The target is a DUF2141 domain-containing protein from Algoriphagus.

Target sequence: MKFILITLLAAVLSLKDSPQTLVNLNVLNIKANKGIIQVLIFKSQDGFPEDIDKAVKSLSIPVKNFSASVVIEDLSPGKYAVSLFHDEDGDGKLKKNSVGLPIERYGFSNNPTLFFGPPSFSKCAFSVGSSPVLIEISLK

Starting nanobody, numbered sequentially: QVQLVESGGGLVQPGRSLRLSCAASGYISSLSWMAWYRQAPGKQRELVASIVTEDSTYYADSVKGRFTISRDNGKNTVYLQMNSLKPEDTAVYYCNVGLPKYWGQGTQVTVSS

Computation, not measurement, supplies every structure here and every verdict on whether binding goes up, goes down or holds.

## Variant 1

The substitutions are V52→I and Y58→H in CDR2, and K101→Y in CDR3. In the starting nanobody, V52 rests against target S60 and P62, and Y58 against target G90 and D91. K101 touches target I52 and hydrogen-bonds to the backbone of target A55.

This variant's predicted binding is much weaker than that of the starting design, which remains the parent sequence. No reliable complex emerges, so the contacts cannot say which substitution is responsible.

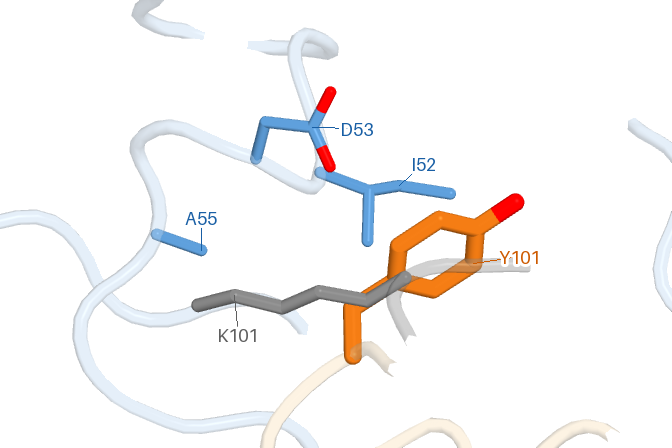
K101→Y overlaid on the parent's pose near target I52, D53 and A55, with the old side chain gray, the new one orange and target residues blue. In every panel, a dashed line is a polar contact in that particular model; only those that persist from model to model count as bonds in the text.

## Variant 2

Here L31→Y in CDR1 comes with Y58→G. L31 makes a backbone-to-backbone hydrogen bond with target S60 and touches target V70, while Y58 covers target G90 and D91.

The pair is expected to lower affinity and is not kept. The binding pose is uncertain. Glycine leaves no side chain to cover that target loop, a plausible cost, but L31→Y could also contribute.

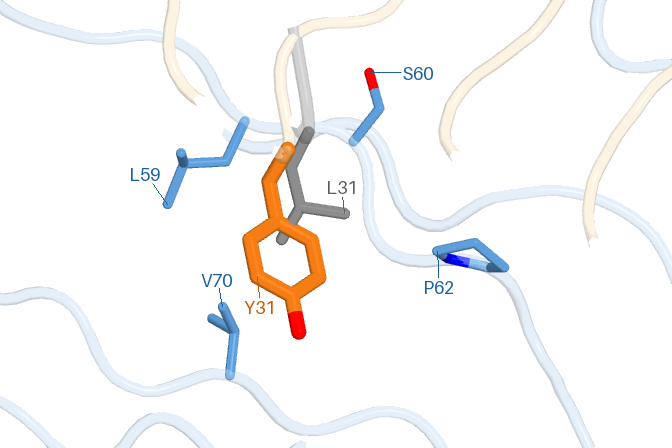
L31→Y with target L59, S60, P62 and V70.

## Variant 3

Three serines change: S29→D and S32→N in CDR1, and S56→Y in CDR2. S29 grazes target L59, S32 has no consistent contact, and S56 sits against target P62.

With these substitutions, the nanobody is predicted to bind better, and all three enter the parent sequence. D29 now leans on target L59, and N32 brushes target S58. Y56 spreads across target I36, P62 and K64 and hydrogen-bonds to the backbone of target V63. An aromatic ring suits such a largely nonpolar patch, so Y56 is a likely contributor, though its share is not isolated.

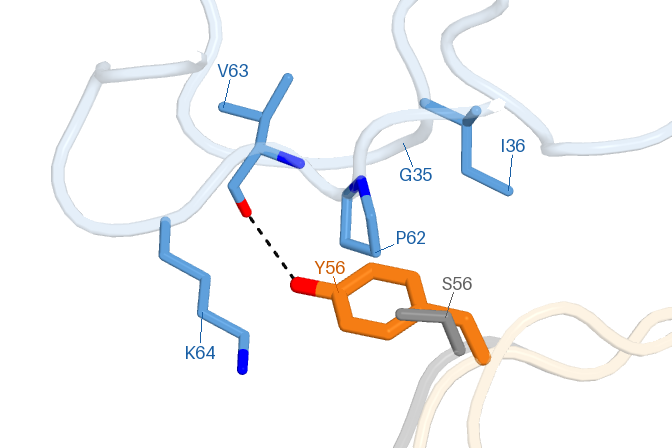
S56→Y with target G35, I36, P62, V63 and K64.

## Variant 4

T53→Y, Y56→L and Y58→N all fall in CDR2. T53 only skims target P62, Y56 holds the patch around that proline, and Y58 lies on target G90 and D91.

The combination is a large predicted loss for binding and is dropped. There is no dependable pose to inspect. Removing both tyrosine rings may cost too much packing, and leucine cannot make the side-chain hydrogen bond.

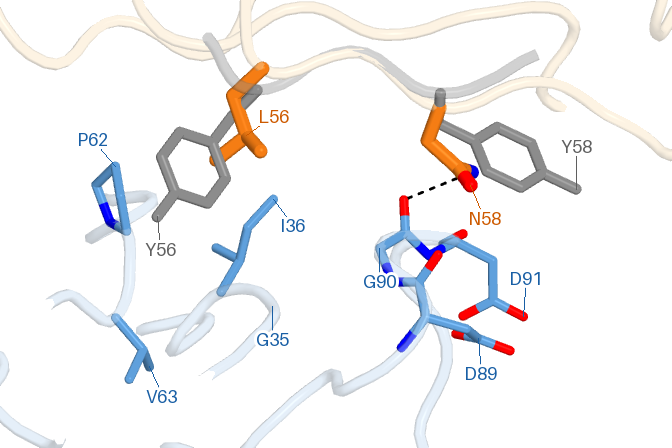
Y56→L and Y58→N with target G35, I36, P62, V63, D89, G90 and D91.

## Variant 5

L31→G stands alone, at the residue that pairs with the backbone of target S60 and touches target V70.

In the model, it sharply impairs binding, so L31 stays. G31 keeps only a faint contact with target S60, and a new contact from binder Y58 to target D89 does not compensate. In this parent, leucine may help hold CDR1 against the target strand, which flexible glycine would do less well.

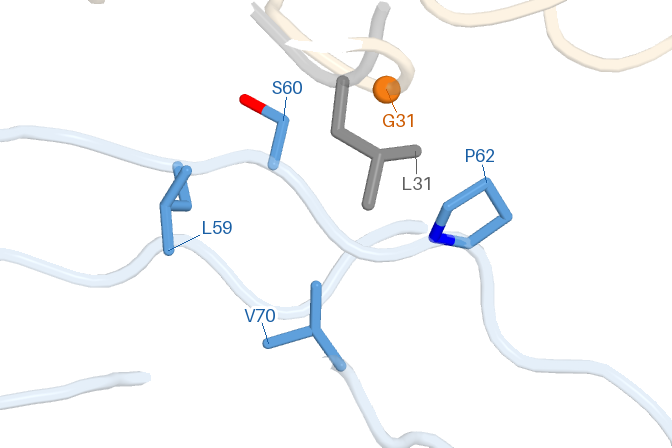
L31→G with target L59, S60, P62 and V70.

## Variant 6

T53→H is paired with G98→P in CDR3. Both old residues make only light contact, T53 with target P62 and G98 with target I52 and S58.

Computed binding is far weaker than the parent's, and neither is retained. Without a credible pose the cause is open. Proline restricts the backbone and removes its NH, which could distort CDR3.

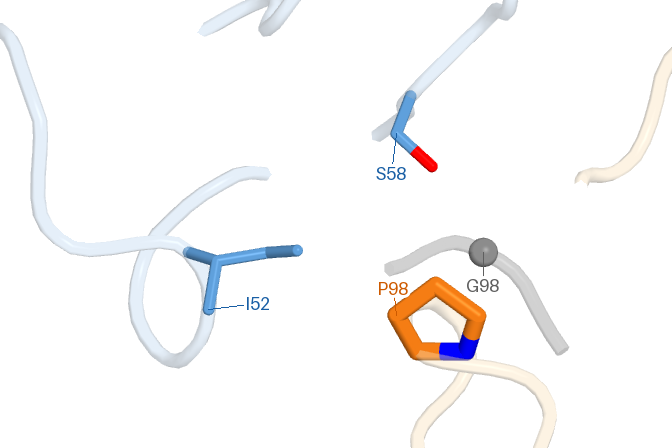
G98→P with target I52 and S58.

## Variant 7

G98→K and L99→I alter neighbors in CDR3. G98 lies lightly against target I52 and S58, while L99 nestles among target Q38, I52 and G92.

These are expected to reduce affinity greatly, leaving the parent unchanged. The model finds no convincing placement. Lysine may be too long for the space, or isoleucine's branch near the backbone may fit poorly.

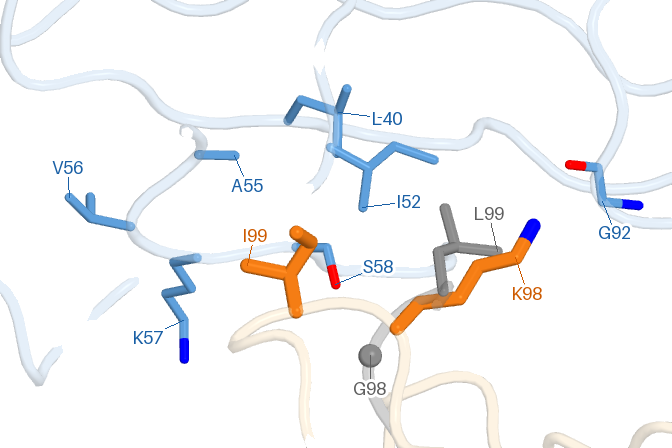
L99→I and G98→K overlaid on the parent's pose, with target L40, I52, A55, V56, K57, S58 and G92.

## Variant 8

L31→Y now appears by itself, replacing the leucine that contacts target S60 and V70.

With it, the nanobody should bind about equally well by prediction, and the parent keeps L31. Y31 lies against target K57 and S58 instead, while binder N32 takes up packing and a backbone hydrogen bond at target S60. One set of contacts seems to replace another. This casts suspicion on Y58→G in variant 2, although the parent there was different.

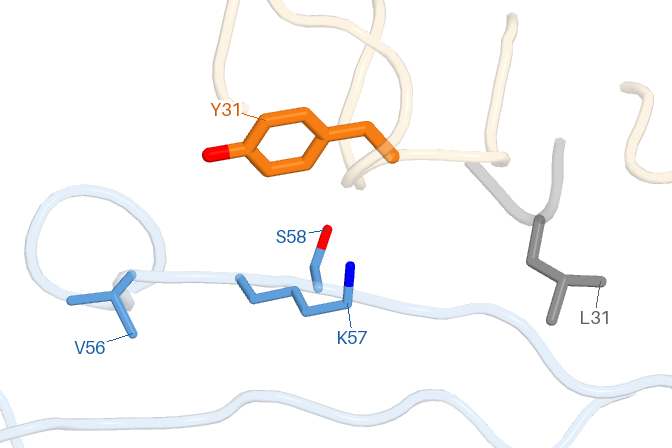
L31→Y with target V56, K57 and S58, the old binder overlaid on the new pose.

## Variant 9

P100→G replaces a CDR3 proline that presses against target I52.

It is a predicted gain for binding and joins the parent sequence. G100 only brushes target I52 and D53, but binder V52 gains contact with target I36. In this new parent, binder G98 also makes a backbone hydrogen bond to target S58. The benefit may come from a freer loop letting the rest of the interface settle.

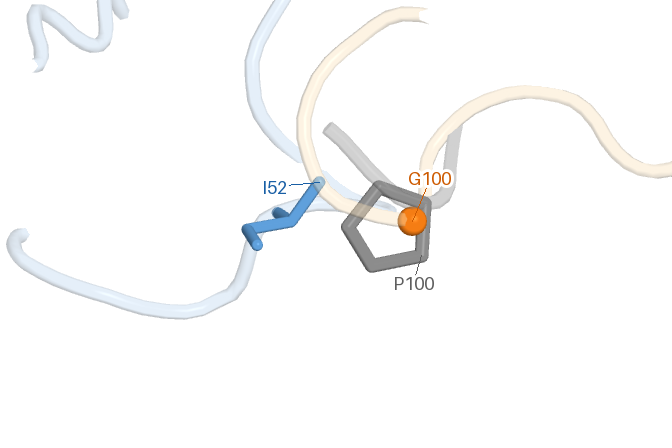
P100→G with target I52.

## Variant 10

The substitutions are Y58→W, G98→R and L99→A. Y58 covers target G90 and D91, G98 hydrogen-bonds through its backbone to target S58, and L99 touches target Q38 and G92.

Together they severely impair modelled binding and are set aside. No trustworthy pose results. Added bulk at 58 or 98 and lost leucine packing are all possible causes.

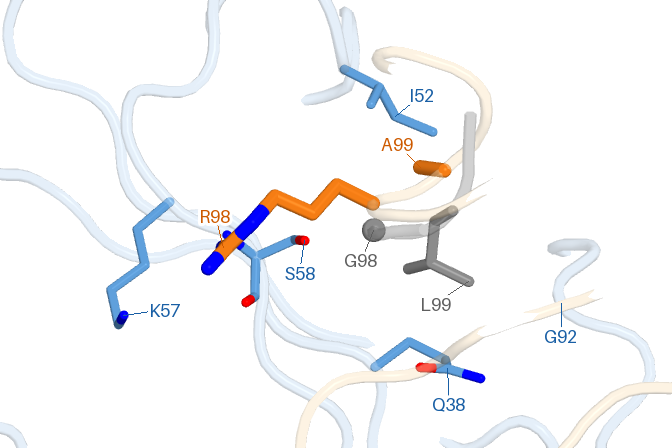
G98→R and L99→A overlaid on the parent's pose, with target Q38, I52, K57, S58 and G92.

## Variant 11

G98→T and L99→Y change the same CDR3 pair, which bonds to target S58 and rests on target Q38 and G92.

Predicted binding falls well below that of the parent, which stands. Y99 retains the leucine's contacts, reaches target F85 and hydrogen-bonds to the backbone of target G92. T98 touches target S58 without the hydrogen bond. The contacts do not readily explain so large a drop, though the bigger side chains may strain the loop.

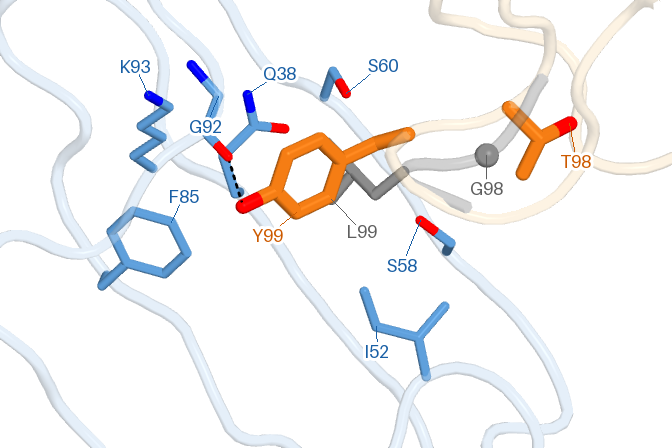
L99→Y and G98→T with target Q38, I52, S58, S60, F85, G92 and K93.

## Variant 12

N32→Y, Y58→I and L99→D span all three CDRs. N32 skims target S58, L59 and S60, Y58 covers target G90 and D91, and L99 meets target Q38 and G92.

The set is expected to lower affinity steeply and is discarded. The pose is unresolved. Aspartate is one suspect, since it puts a negative charge where leucine packed, on a target face that already carries several acidic residues.

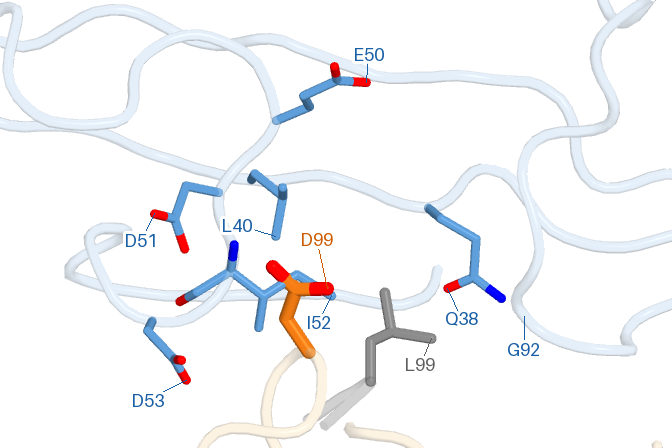
L99→D overlaid on the parent's pose, with target Q38, L40, E50, D51, I52, D53 and G92.

## Variant 13

G98→A adds a methyl group to the residue whose backbone bonds to target S58.

The nanobody is predicted to bind about as well as before, and G98 stays. A98 touches target I52 and S58 lightly, without that hydrogen bond. Neither glycine nor its bond appears essential, then. Larger residues here have only appeared alongside other substitutions, so a size limit is plausible but unproven.

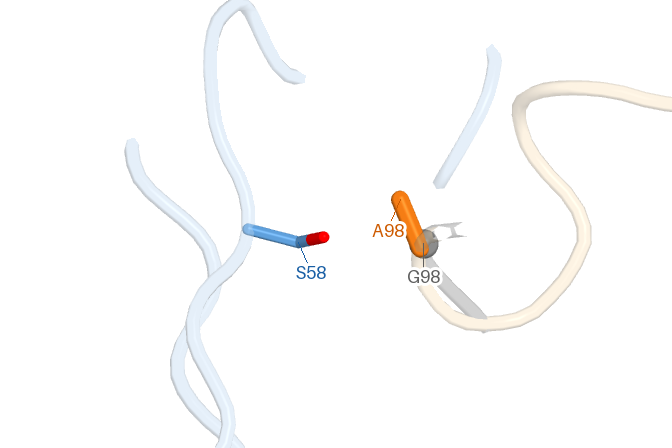
G98→A with target S58.

## Variant 14

N32→L comes with Y56→F. N32 lightly touches target S58 through S60. Y56 lies on target I36, P62 and V63 and hydrogen-bonds to the V63 backbone.

This is a computed loss for binding and is not carried forward. L32 just grazes target S58. F56 still packs, on target I36, P62 and K64, but the hydrogen bond is gone. That suggests the tyrosine hydroxyl matters, although losing the polar asparagine may count too.

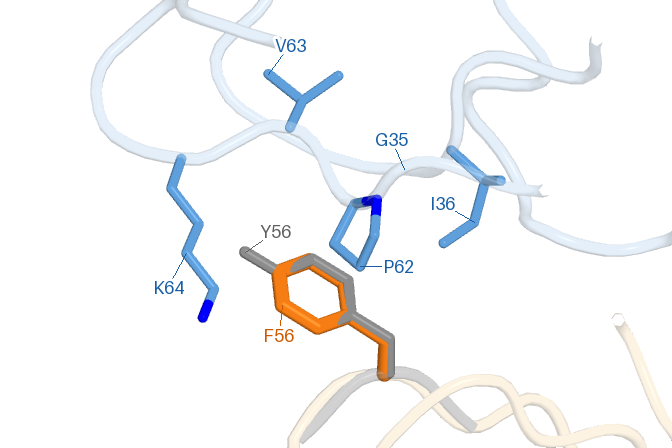
Y56→F with target G35, I36, P62, V63 and K64.

## Variant 15

This variant combines T53→I, Y56→L and L99→D. T53 is at the edge of target P62, Y56 covers that proline and bonds to target V63, and L99 contacts target Q38 and G92.

The prediction is that binding suffers badly, so the parent is retained. No pose is well supported. Disturbing packing in CDR2 and CDR3 at once is a likely reason, but the blame cannot be divided.

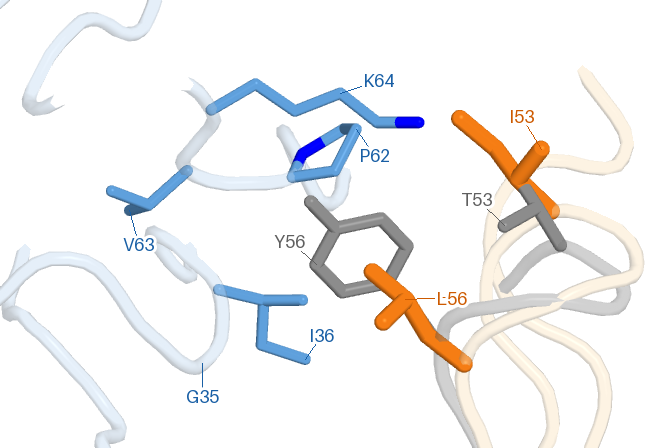
Y56→L and T53→I with target G35, I36, P62, V63 and K64.

## Variant 16

L31→G is paired with K101→I. In the current parent, L31 only grazes target S60, P62 and V70. K101 touches target I52 and hydrogen-bonds to the backbone of target A55.

Predicted binding is stronger than the parent's, and both substitutions are adopted. G31 has no lasting contact, while I101 lies along target A55, K57 and S58. Binder S30 gains a hydrogen bond to the backbone of target S58. Binder L99 regains target I52 and takes over the backbone bond to target S58 from G98.

Isoleucine may suit this stretch because it packs without bringing a positive charge near target K57. L31→G probably costs less than in variant 5 because the leucine was already contributing little, but neither substitution is tested alone in this parent.

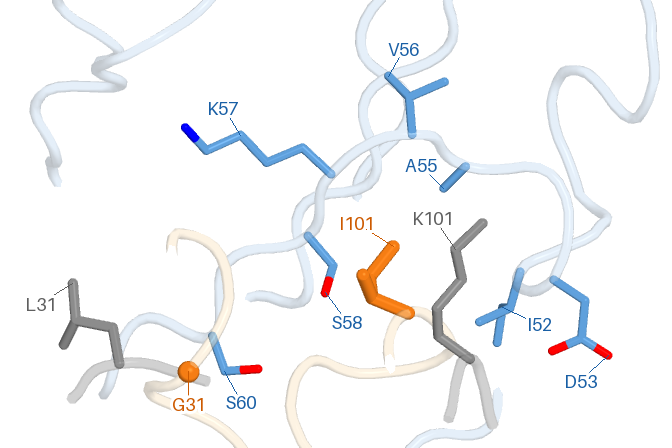
K101→I and L31→G with target I52, D53, A55, V56, K57, S58 and S60.

## Variant 17

S30→G removes the CDR1 serine that hydrogen-bonds to the backbone of target S58.

It is expected to lower affinity, so S30 stays. G30 makes only slight contact with target L59. Binder Y27 loses its packing on target D74, and binder D29 ends up near that same aspartate, where the negative charges would repel. The serine probably helps position the whole loop.

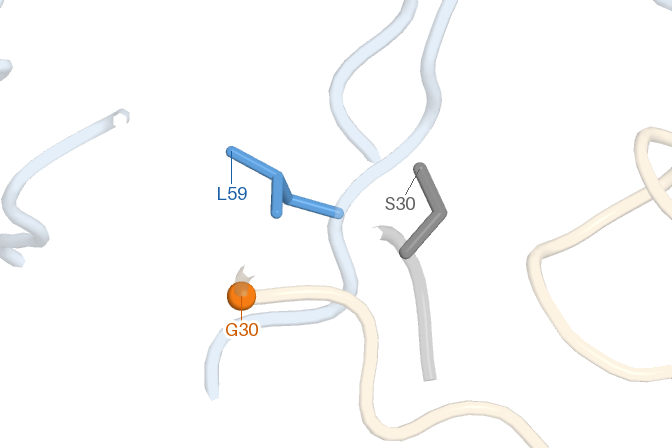
S30→G with target L59, the old binder overlaid on the new pose.

## What this target wants

The best design is variant 16, carrying S29→D, L31→G, S32→N, S56→Y, P100→G and K101→I. Its predicted binding is far better than the start's, and its interface is modelled with confidence.

Final sequence: QVQLVESGGGLVQPGRSLRLSCAASGYIDSGNWMAWYRQAPGKQRELVASIVTEDYTYYADSVKGRFTISRDNGKNTVYLQMNSLKPEDTAVYYCNVGLGIYWGQGTQVTVSS

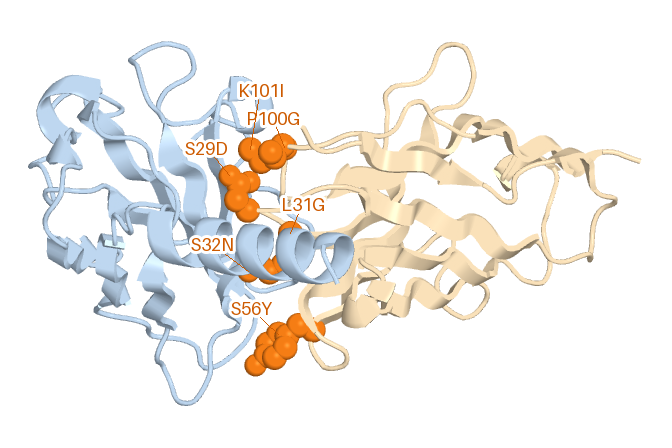
The final complex, with the target pale blue, the binder pale orange and side chains that differ from the start as orange spheres.

The predictions favor a binder that hydrogen-bonds to the target's exposed backbone and packs on either side of it. In CDR1, small polar S30 and N32 bond to the backbone of target S58 and S60. Binder Y27 bonds to target D74, and D29 rests against target K57.

In CDR2, tyrosine is favored at 56, with its ring on target I36 and P62 and a hydrogen bond to target V63, and compact V52 packs alongside. The target's G90 to G92 loop is held by binder W33, L47 and Y58, plus a hydrogen bond from S50. Of these, only Y58 was varied. Every variant replacing it fared worse, though always with other substitutions present.

In CDR3, the predictions favor glycine or alanine at 98, leucine at 99 against target Q38, I52 and G92, flexible glycine at 100, and nonpolar isoleucine at 101.

They argue against removing S30 and, less directly, against replacing Y56, Y58 or L99, adding bulk at 53 or 98, or bringing an acidic residue close to target D74. Position 31 depends on its surroundings, so a result there needs rechecking whenever the parent sequence changes.